Nanobody variants against a Halorientalis DUF7344 protein

The starting design is a 115-residue nanobody whose three binding loops sit against a mostly helical patch of a DUF7344 domain-containing protein from Halorientalis. Nothing here is measured at the bench: the structures are predicted, and each edit's effect is judged from the modelled interface.

Target: MATHTVNTRSSGEGDLELPPDVVDSLLASPARRRILRQLRNAGEAMPVDDLAAAVAASAAHGEGTDTAAGEGEAVPTDRQRARADIYQRHLPRLTETGVVTFDSRLGTVEYTGGPRLTERLDEEP

Starting nanobody: QLQLVESGGGLVQAGGSMRLSCAASNNIILWPVGWHRQAPGKQRELVAKIGVISTDYADSVKGRFTISRDNTKNTVYLQMNSLKVEDTAVYYCAAYSSLSEEWYWGQGTQVTVSS

The two are predicted to dock like this:
Amino acid sequence: MATHTVNTRSSGEGDLELPPDVVDSLLASPARRRILRQLRNAGEAMPVDDLAAAVAASAAHGEGTDTAAGEGEAVPTDRQRARADIYQRHLPRLTETGVVTFDSRLGTVEYTGGPRLTERLDEEP
Amino acid sequence: QLQLVESGGGLVQAGGSMRLSCAASNNIILWPVGWHRQAPGKQRELVAKIGVISTDYADSVKGRFTISRDNTKNTVYLQMNSLKVEDTAVYYCAAYSSLSEEWYWGQGTQVTVSS
């Protein structure tokens, strides 16, 4: 009975409700939104190399056809650039917030976002 | 709270080798991690940095030092070969949190290279 206190270990990813500011930060990057949608639509873990190919392919098919030809925040259209961006710019934050789970042995990633992020992701263009 | 604990420092003769370890209390396998050093009277300087797919080294240690990580042990290493007296310093491990946007530092381990 005395051990009836909240035990947050029972549901790590499923109960993760991120603060609105963190959700805003995650969704501030168009590339990060694309990554999250790809992983959510996959519905299962996928190799980072496959994610990189999917991200590069989506950019090439005119998803927001590259009007941001500017050098700064250009969405990668090349698999190698997409892979580097995923590892260097996106995965650290995505895994630290718990919305993506990375398996270093298999090199795979899986969407593990909670209800708030999922709802916001469905609302964003 | 992330805690970083350095180990492996000590006294070594010039020309010798030594390996430093940085053990983390939390999973940092995707975090940028750096080894820094501070010699007496000098400012702290970056020695080596490891990300998921990249490493970078200060010019003064290229070819002599190697940074690596063991994801199964949540530990980052600095292998130091061909040590010089100039390498004498306190060596610090630091890891960068993308969420808090802050560096977390260990307490440091002394490396002393005698001629």

Numbering runs sequentially along each chain, not by an antibody scheme. In CDR1, Ile29 rests against target Phe102 and Ser104, Leu30 against target Leu91, Thr95 and Phe102, and Trp31 against target Glu96. In CDR2, Val52 and Ile53 meet the target helix around Tyr87. CDR3 supplies the polar contacts, with Ser97 and the backbone of Ser98 and Leu99 hydrogen bonding to target Glu96, and Glu101 forming a salt bridge to target Arg93. Each round edits the best nanobody so far, the incumbent.

Round 1 makes L30F, at the leucine lying against target Leu91, Thr95 and Phe102. Predicted affinity is lower, and the starting design stays. The model cannot place the variant with confidence, so it is only a guess that a rigid ring fits this spot less well than leucine.

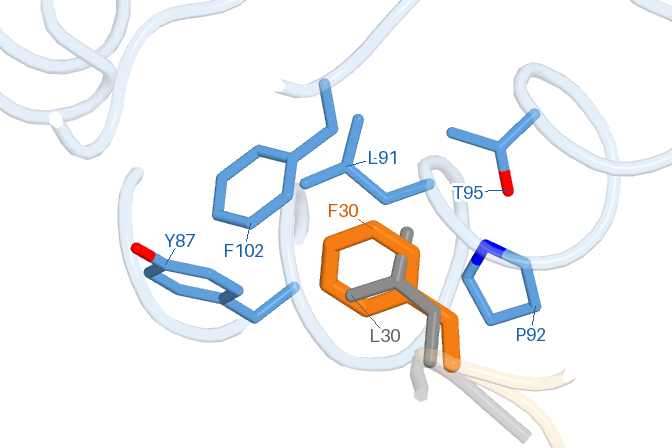
L30F beside target Tyr87, Leu91, Thr95 and Phe102, with the old side chain gray, the new one orange and target residues blue. Dashes in these pictures mark polar contacts in a single prediction; the discussion ignores those that don't recur across predictions.

Round 2 tries L99N, where the leucine leans on target Glu96 and hydrogen bonds to it through the backbone. This is predicted to weaken binding, and leucine is kept. No reliable pose emerges. Asparagine has the same backbone groups, so the loss of nonpolar surface is the likelier cause.

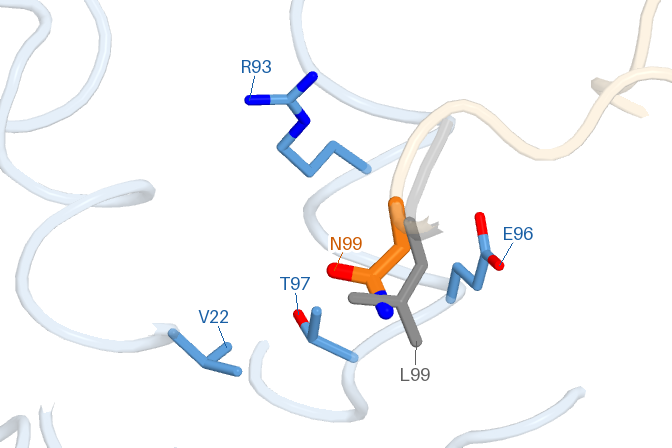
L99N with target Val22, Arg93, Glu96 and Thr97.

Round 3 is V52F, at a CDR2 valine that touches target Tyr87. Computed binding goes up sharply, and the variant becomes the incumbent. Phe52 keeps the tyrosine contact and also reaches target Phe102. Its ring probably fills space between the target's aromatic side chains that valine is too short to span.

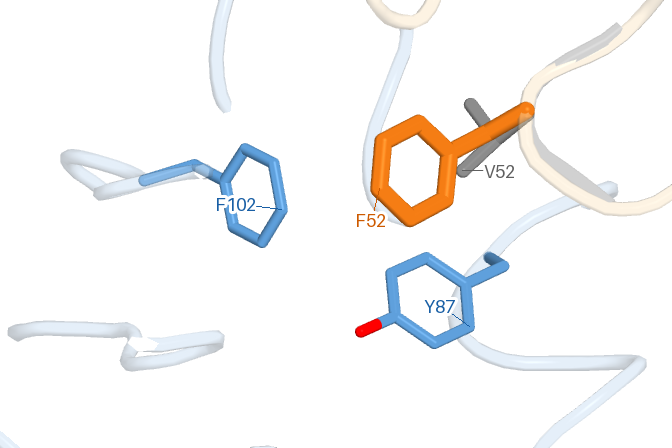
V52F with target Tyr87 and Phe102.

Round 4 brings S98Q to CDR3, where the serine sits against target Pro92 and Arg93 with a backbone hydrogen bond to Glu96. The variant is predicted to bind far worse and is dropped. Glutamine makes the same contacts, so they leave the loss unexplained.

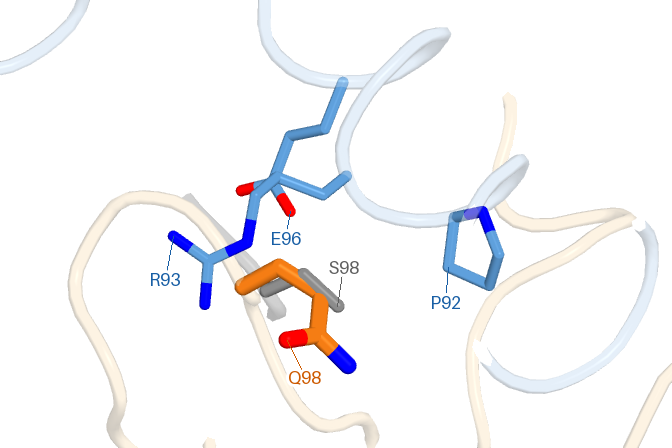
S98Q with target Pro92, Arg93 and Glu96.

Round 5 combines L30W/F52L/I53Y. In the incumbent, Leu30 touches target Tyr87, Leu91, Thr95 and Phe102, Phe52 shares the aromatic pair, and Ile53 covers target Ala84, Tyr87 and Gln88. Predicted affinity is much lower, so the incumbent stands. The pose is uncertain. Crowding by the new rings or loss of the Phe52 ring could be responsible, but the edits cannot be separated.

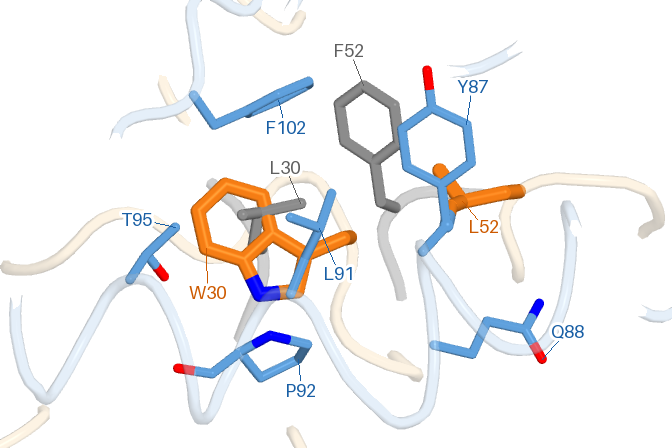
L30W and F52L among target Tyr87, Gln88, Leu91, Pro92, Thr95 and Phe102.

Round 6 tests S54H, at a CDR2 serine that only grazes target Gln88. By the model, this variant is less likely to bind, and serine stays. Histidine does gain a hydrogen bond to Gln88, which perhaps fails to repay the cost of ordering a larger side chain and stripping away its water.

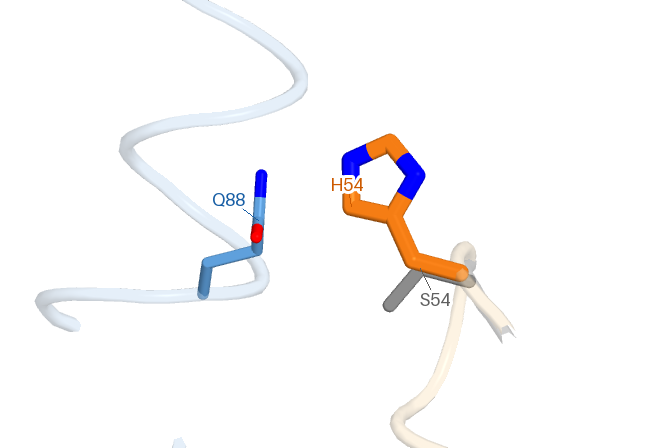
S54H beside target Gln88.

Round 7 applies F52Y/S98T/L99W. Phe52 contacts target Tyr87 and Phe102, Ser98 target Pro92 and Arg93, and Leu99 target Val22 and Glu96, with both CDR3 residues making backbone hydrogen bonds to that glutamate. Computed binding goes down steeply, and none of the edits is kept. Every side chain grows, so crowding is plausible, though there is no dependable pose to show it.

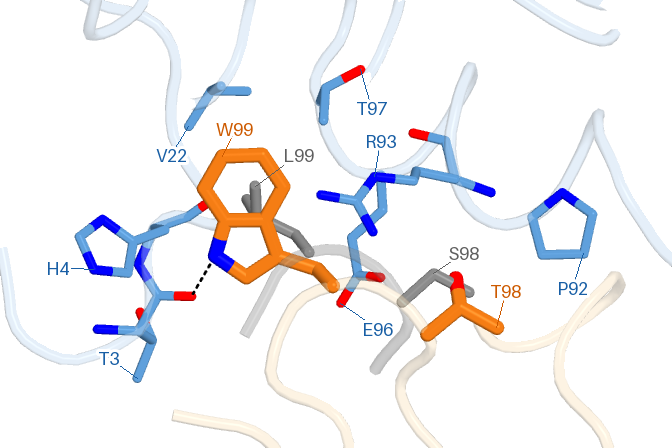
L99W and S98T with target residues including Val22, Pro92, Arg93, Glu96 and Thr97.

Round 8 makes S98D, putting a negative charge where serine meets target Pro92, Arg93 and Glu96. Predicted affinity is about the same, and the incumbent holds. Aspartate gains a salt bridge and a backbone hydrogen bond to Arg93 but loses the backbone bond to Glu96, while binder Trp31 picks up a hydrogen bond to that glutamate. The gains and the loss may simply cancel.

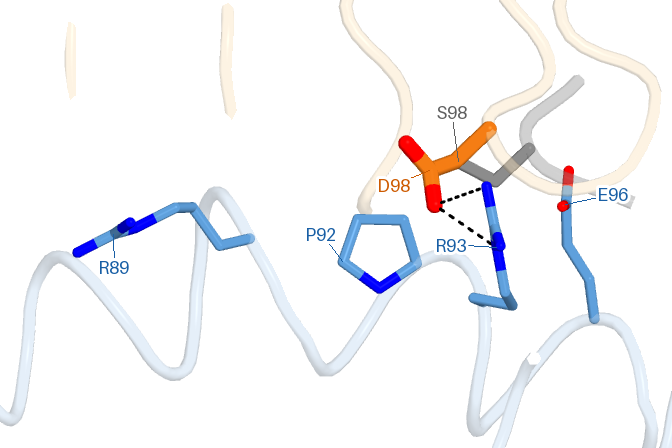
S98D with target Arg89, Pro92, Arg93 and Glu96.

Round 9, S98G, removes the side chain from the same position against target Pro92 and Arg93. The edit is predicted to weaken binding and is set aside. Glycine makes backbone hydrogen bonds to target Arg93 and Glu96, but the packing is gone. That loss, or a floppier loop, could account for the result.

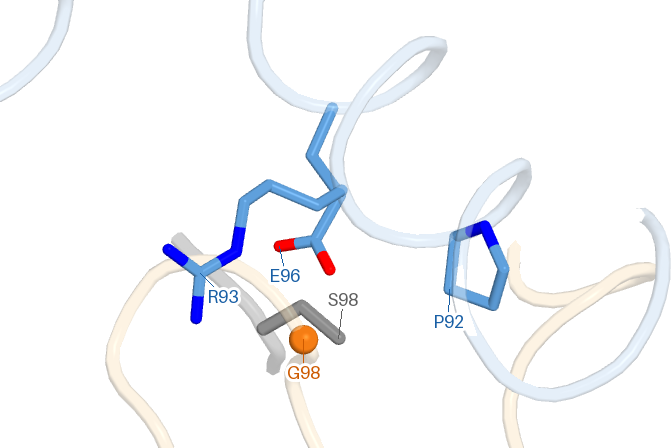
S98G with target Pro92, Arg93 and Glu96.

Round 10 introduces I53Y/S97N/S98Y. Ile53 lies on target Ala84, Tyr87 and Gln88, Ser97 hydrogen bonds to target Glu96, and Ser98 adjoins target Pro92 and Arg93. The model finds this variant much less likely to bind, and it is discarded. It has no trustworthy pose. Larger residues may not fit so near the helix, but no single edit can be blamed.

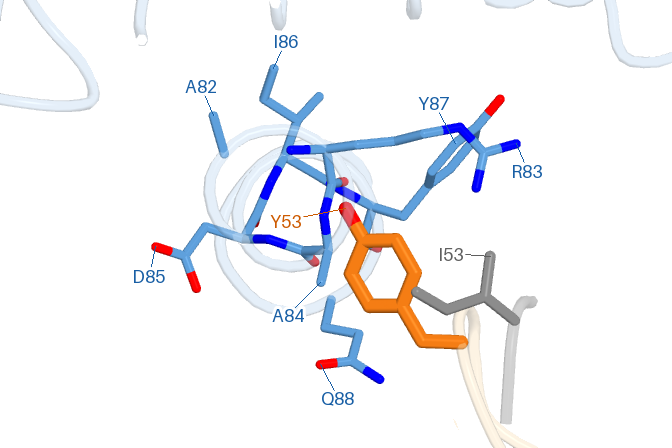
I53Y, with the variant laid onto the earlier design's pose, beside target Ala82 through Gln88.

Round 11 tries G51N, at a CDR2 glycine with no consistent target contact. Predicted affinity is higher, and Asn51 joins Phe52 in the incumbent. The asparagine settles against target Gln88, and binder Ile29 regains a contact with target Ser104. A small polar side chain plausibly suits the glutamine, and replacing glycine may also steady the loop.

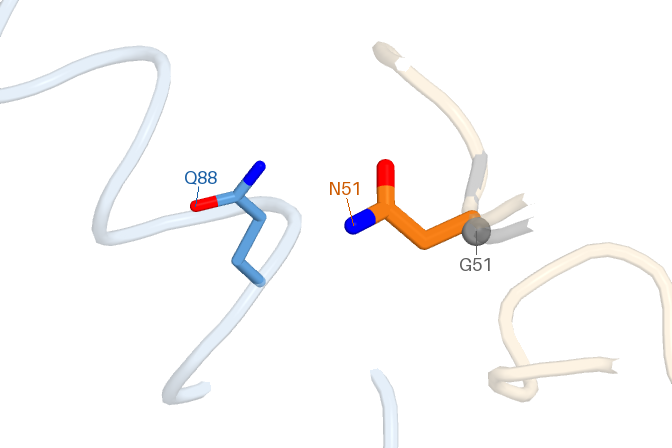
G51N beside target Gln88.

Round 12 is I29L/L30I/F52W. Ile29 touches target Ser104, Leu30 nestles among target Tyr87, Leu91, Pro92, Thr95 and Phe102, and Phe52 spans the aromatic pair. The combination is predicted to bind much worse and goes no further. Trp52 keeps the aromatic contacts, hydrogen bonds to Tyr87 and reaches Ser104, but Leu29 only brushes Ser104, and Ile30 retains just Leu91 and Phe102. Thinner CDR1 packing may outweigh what tryptophan adds, though the edits are not tested apart.

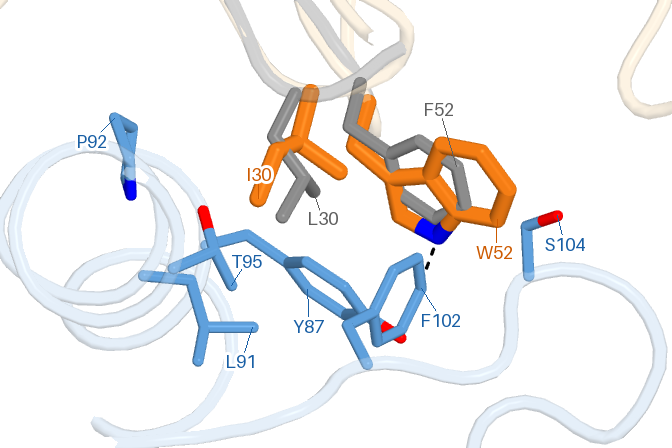
L30I and F52W with target Tyr87, Leu91, Pro92, Thr95, Phe102 and Ser104.

Round 13 repeats S98Q with Asn51 present. Here the serine lies against target Pro92 and Arg93, with backbone hydrogen bonds to Arg93 and Glu96. Computed binding goes down, leaving the incumbent in place. The backbone bond to Arg93 disappears, as does the contact between binder Ile29 and target Ser104. Neither is a convincing explanation, since glutamine also loses in round 4 without those changes.

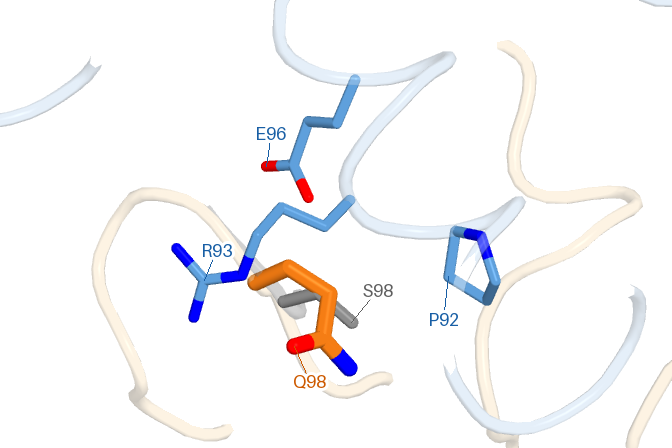
S98Q beside target Pro92, Arg93 and Glu96.

Round 14 makes I29V, shortening the residue that touches target Ser104. Predicted binding is essentially unchanged, so isoleucine stays. Valine contacts target Phe102 instead, suggesting that this position has some latitude and that the Ser104 contact is dispensable.

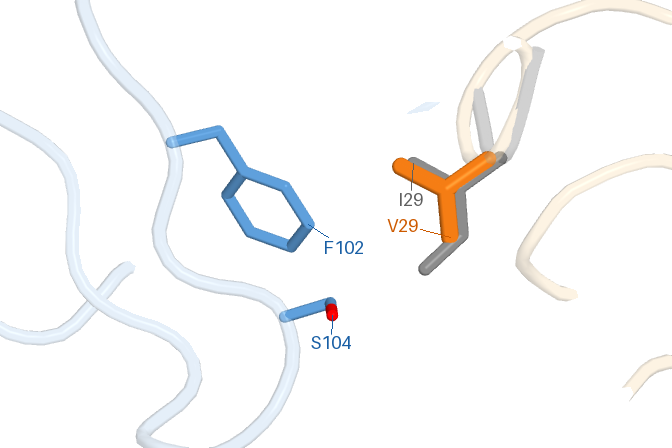
I29V with target Phe102 and Ser104.

Round 15 combines I53L/S54T/S98L. Ile53 covers target Ala84, Tyr87 and Gln88, Ser54 skims that glutamine, and Ser98 engages target Pro92, Arg93 and Glu96. Computed binding stays about level, and the edits are not adopted. The CDR2 replacements reproduce the old contacts. Leu98 extends its packing to target Arg89 and Leu99 reaches target Thr97, but both lose their backbone hydrogen bonds, and binder Glu101 loses its salt bridge. Extra packing may be offsetting the lost polar contacts.

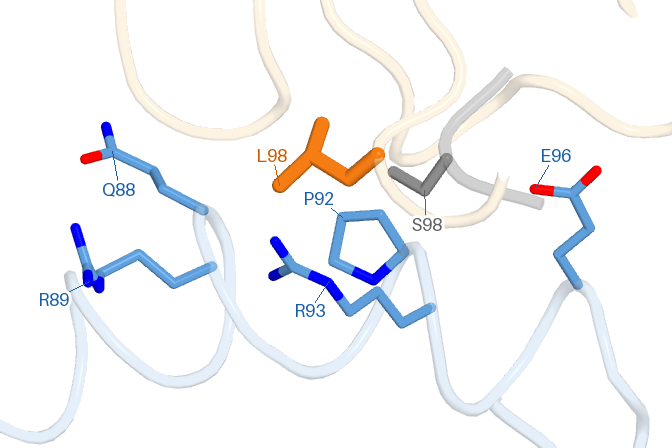
S98L with target Gln88, Arg89, Pro92, Arg93 and Glu96.

Round 16 tests N51L, at the asparagine resting on target Gln88. Predicted affinity is far lower, and asparagine is retained. Leucine touches Gln88 too, so contact alone does not explain the difference. Asparagine may better suit the polar surroundings, or a backbone turn that it and glycine adopt more readily than leucine.

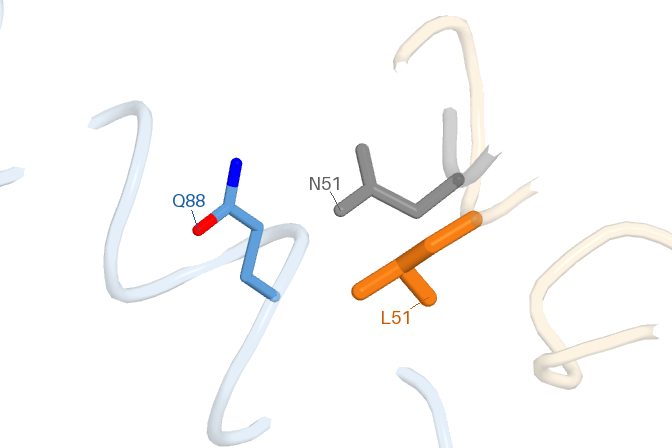
N51L beside target Gln88.

Round 17 is W31K, at a tryptophan that lies against target Glu96 and hydrogen bonds to it. This is predicted to weaken binding greatly, so tryptophan remains. Lysine forms a salt bridge with Glu96, but the packing is lost. A charge pair competing with water is probably a poor substitute for the broad, rigid indole ring.

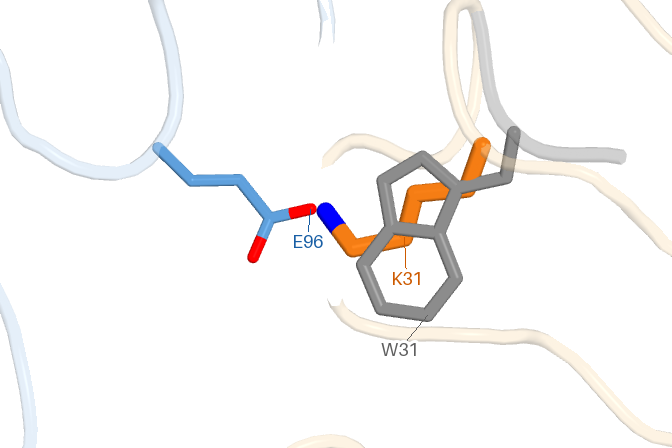
W31K beside target Glu96.

Round 18 applies I29V/F52L/S98G, trimming Ile29 next to target Ser104, Phe52 against target Tyr87 and Phe102, and Ser98 over target Pro92 and Arg93. By the model, the variant is far less likely to bind, and the incumbent stands. No pose is reliable. Singly, I29V is neutral and S98G is unfavorable in an earlier incumbent, so losing the Phe52 ring may add to the damage, although F52L is never tested alone.

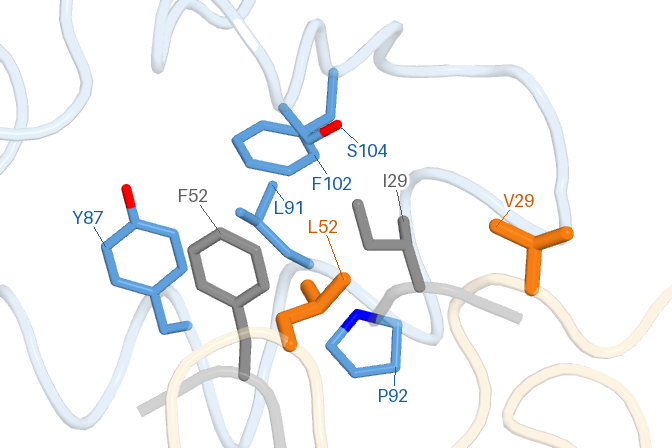
F52L and I29V with target Tyr87, Leu91, Pro92, Phe102 and Ser104.

Round 19 makes P32D/S98Q/S100L. Binder Pro32 and Ser100 have no persistent target contact, while Ser98 sits on target Pro92 and Arg93 with backbone hydrogen bonds to Arg93 and Glu96. The variant is predicted to bind better and becomes the incumbent. Gln98 keeps those contacts and adds hydrogen bonds to the backbone of target Gln88 and Arg93. Binder Ser54 now hydrogen bonds to target Gln88, Leu99 reaches target Thr97, and Ile29 leaves target Ser104. Neither Asp32 nor Leu100 steadily touches the target. Since S98Q alone loses twice, one or both may reshape the loops to accommodate glutamine, but the credit belongs to the set.

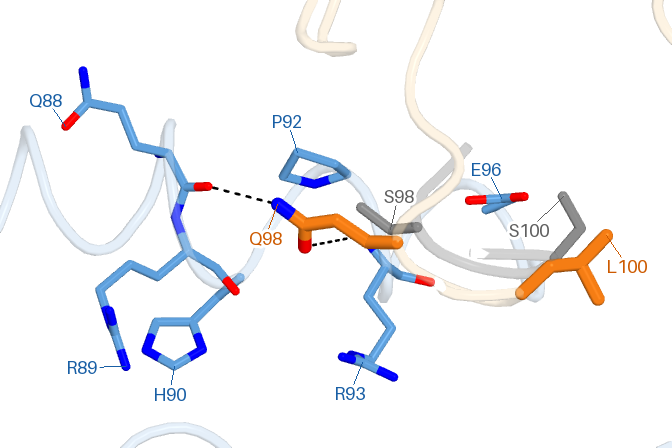
S98Q and S100L with target Gln88, Arg89, His90, Pro92, Arg93 and Glu96.

The best design of the series carries P32D/G51N/V52F/S98Q/S100L. Its predicted affinity is much higher than that of the starting nanobody, and its interface is modelled with confidence.

Final nanobody: QLQLVESGGGLVQAGGSMRLSCAASNNIILWDVGWHRQAPGKQRELVAKINFISTDYADSVKGRFTISRDNTKNTVYLQMNSLKVEDTAVYYCAAYSQLLEEWYWGQGTQVTVSS

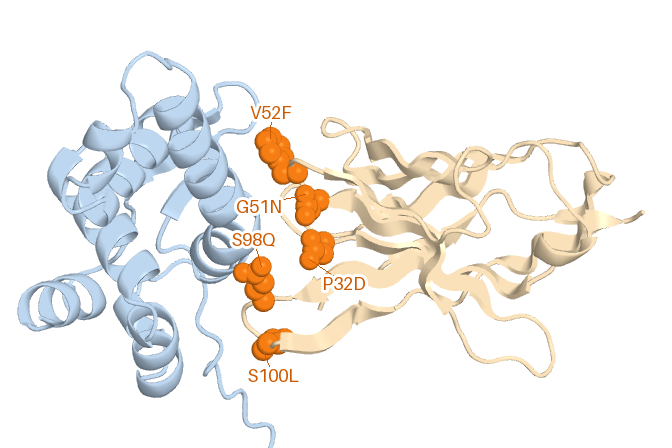
The whole final complex, with the target pale blue, the nanobody pale orange and the side chains that differ from the start as orange spheres.

The predictions favor a binder that covers the target's nonpolar patch around Tyr87, Leu91 and Phe102 with closely fitted side chains: leucine at binder position 30, phenylalanine at 52 and an aliphatic residue such as isoleucine at 53. Beside target Gln88 they favor small polar residues, asparagine at 51 and serine at 54. Binder position 29 accepts either isoleucine or valine.

Further along the helix, the modelled interface centers on target Glu96, held by binder Trp31, Ser97, Leu99 and the CDR3 backbone, and on target Arg93, paired with binder Glu101. Binder position 98 depends on context: serine and aspartate do about equally well, and glutamine is favored only in the company of Asp32 and Leu100.

The predictions argue against phenylalanine at binder position 30, lysine at 31, leucine at 51, histidine at 54, glycine at 98 and asparagine at 99, and against enlarging several contact residues into bulky aromatics at once. They also caution against counting on a new hydrogen bond or salt bridge, especially when it comes at the cost of existing packing.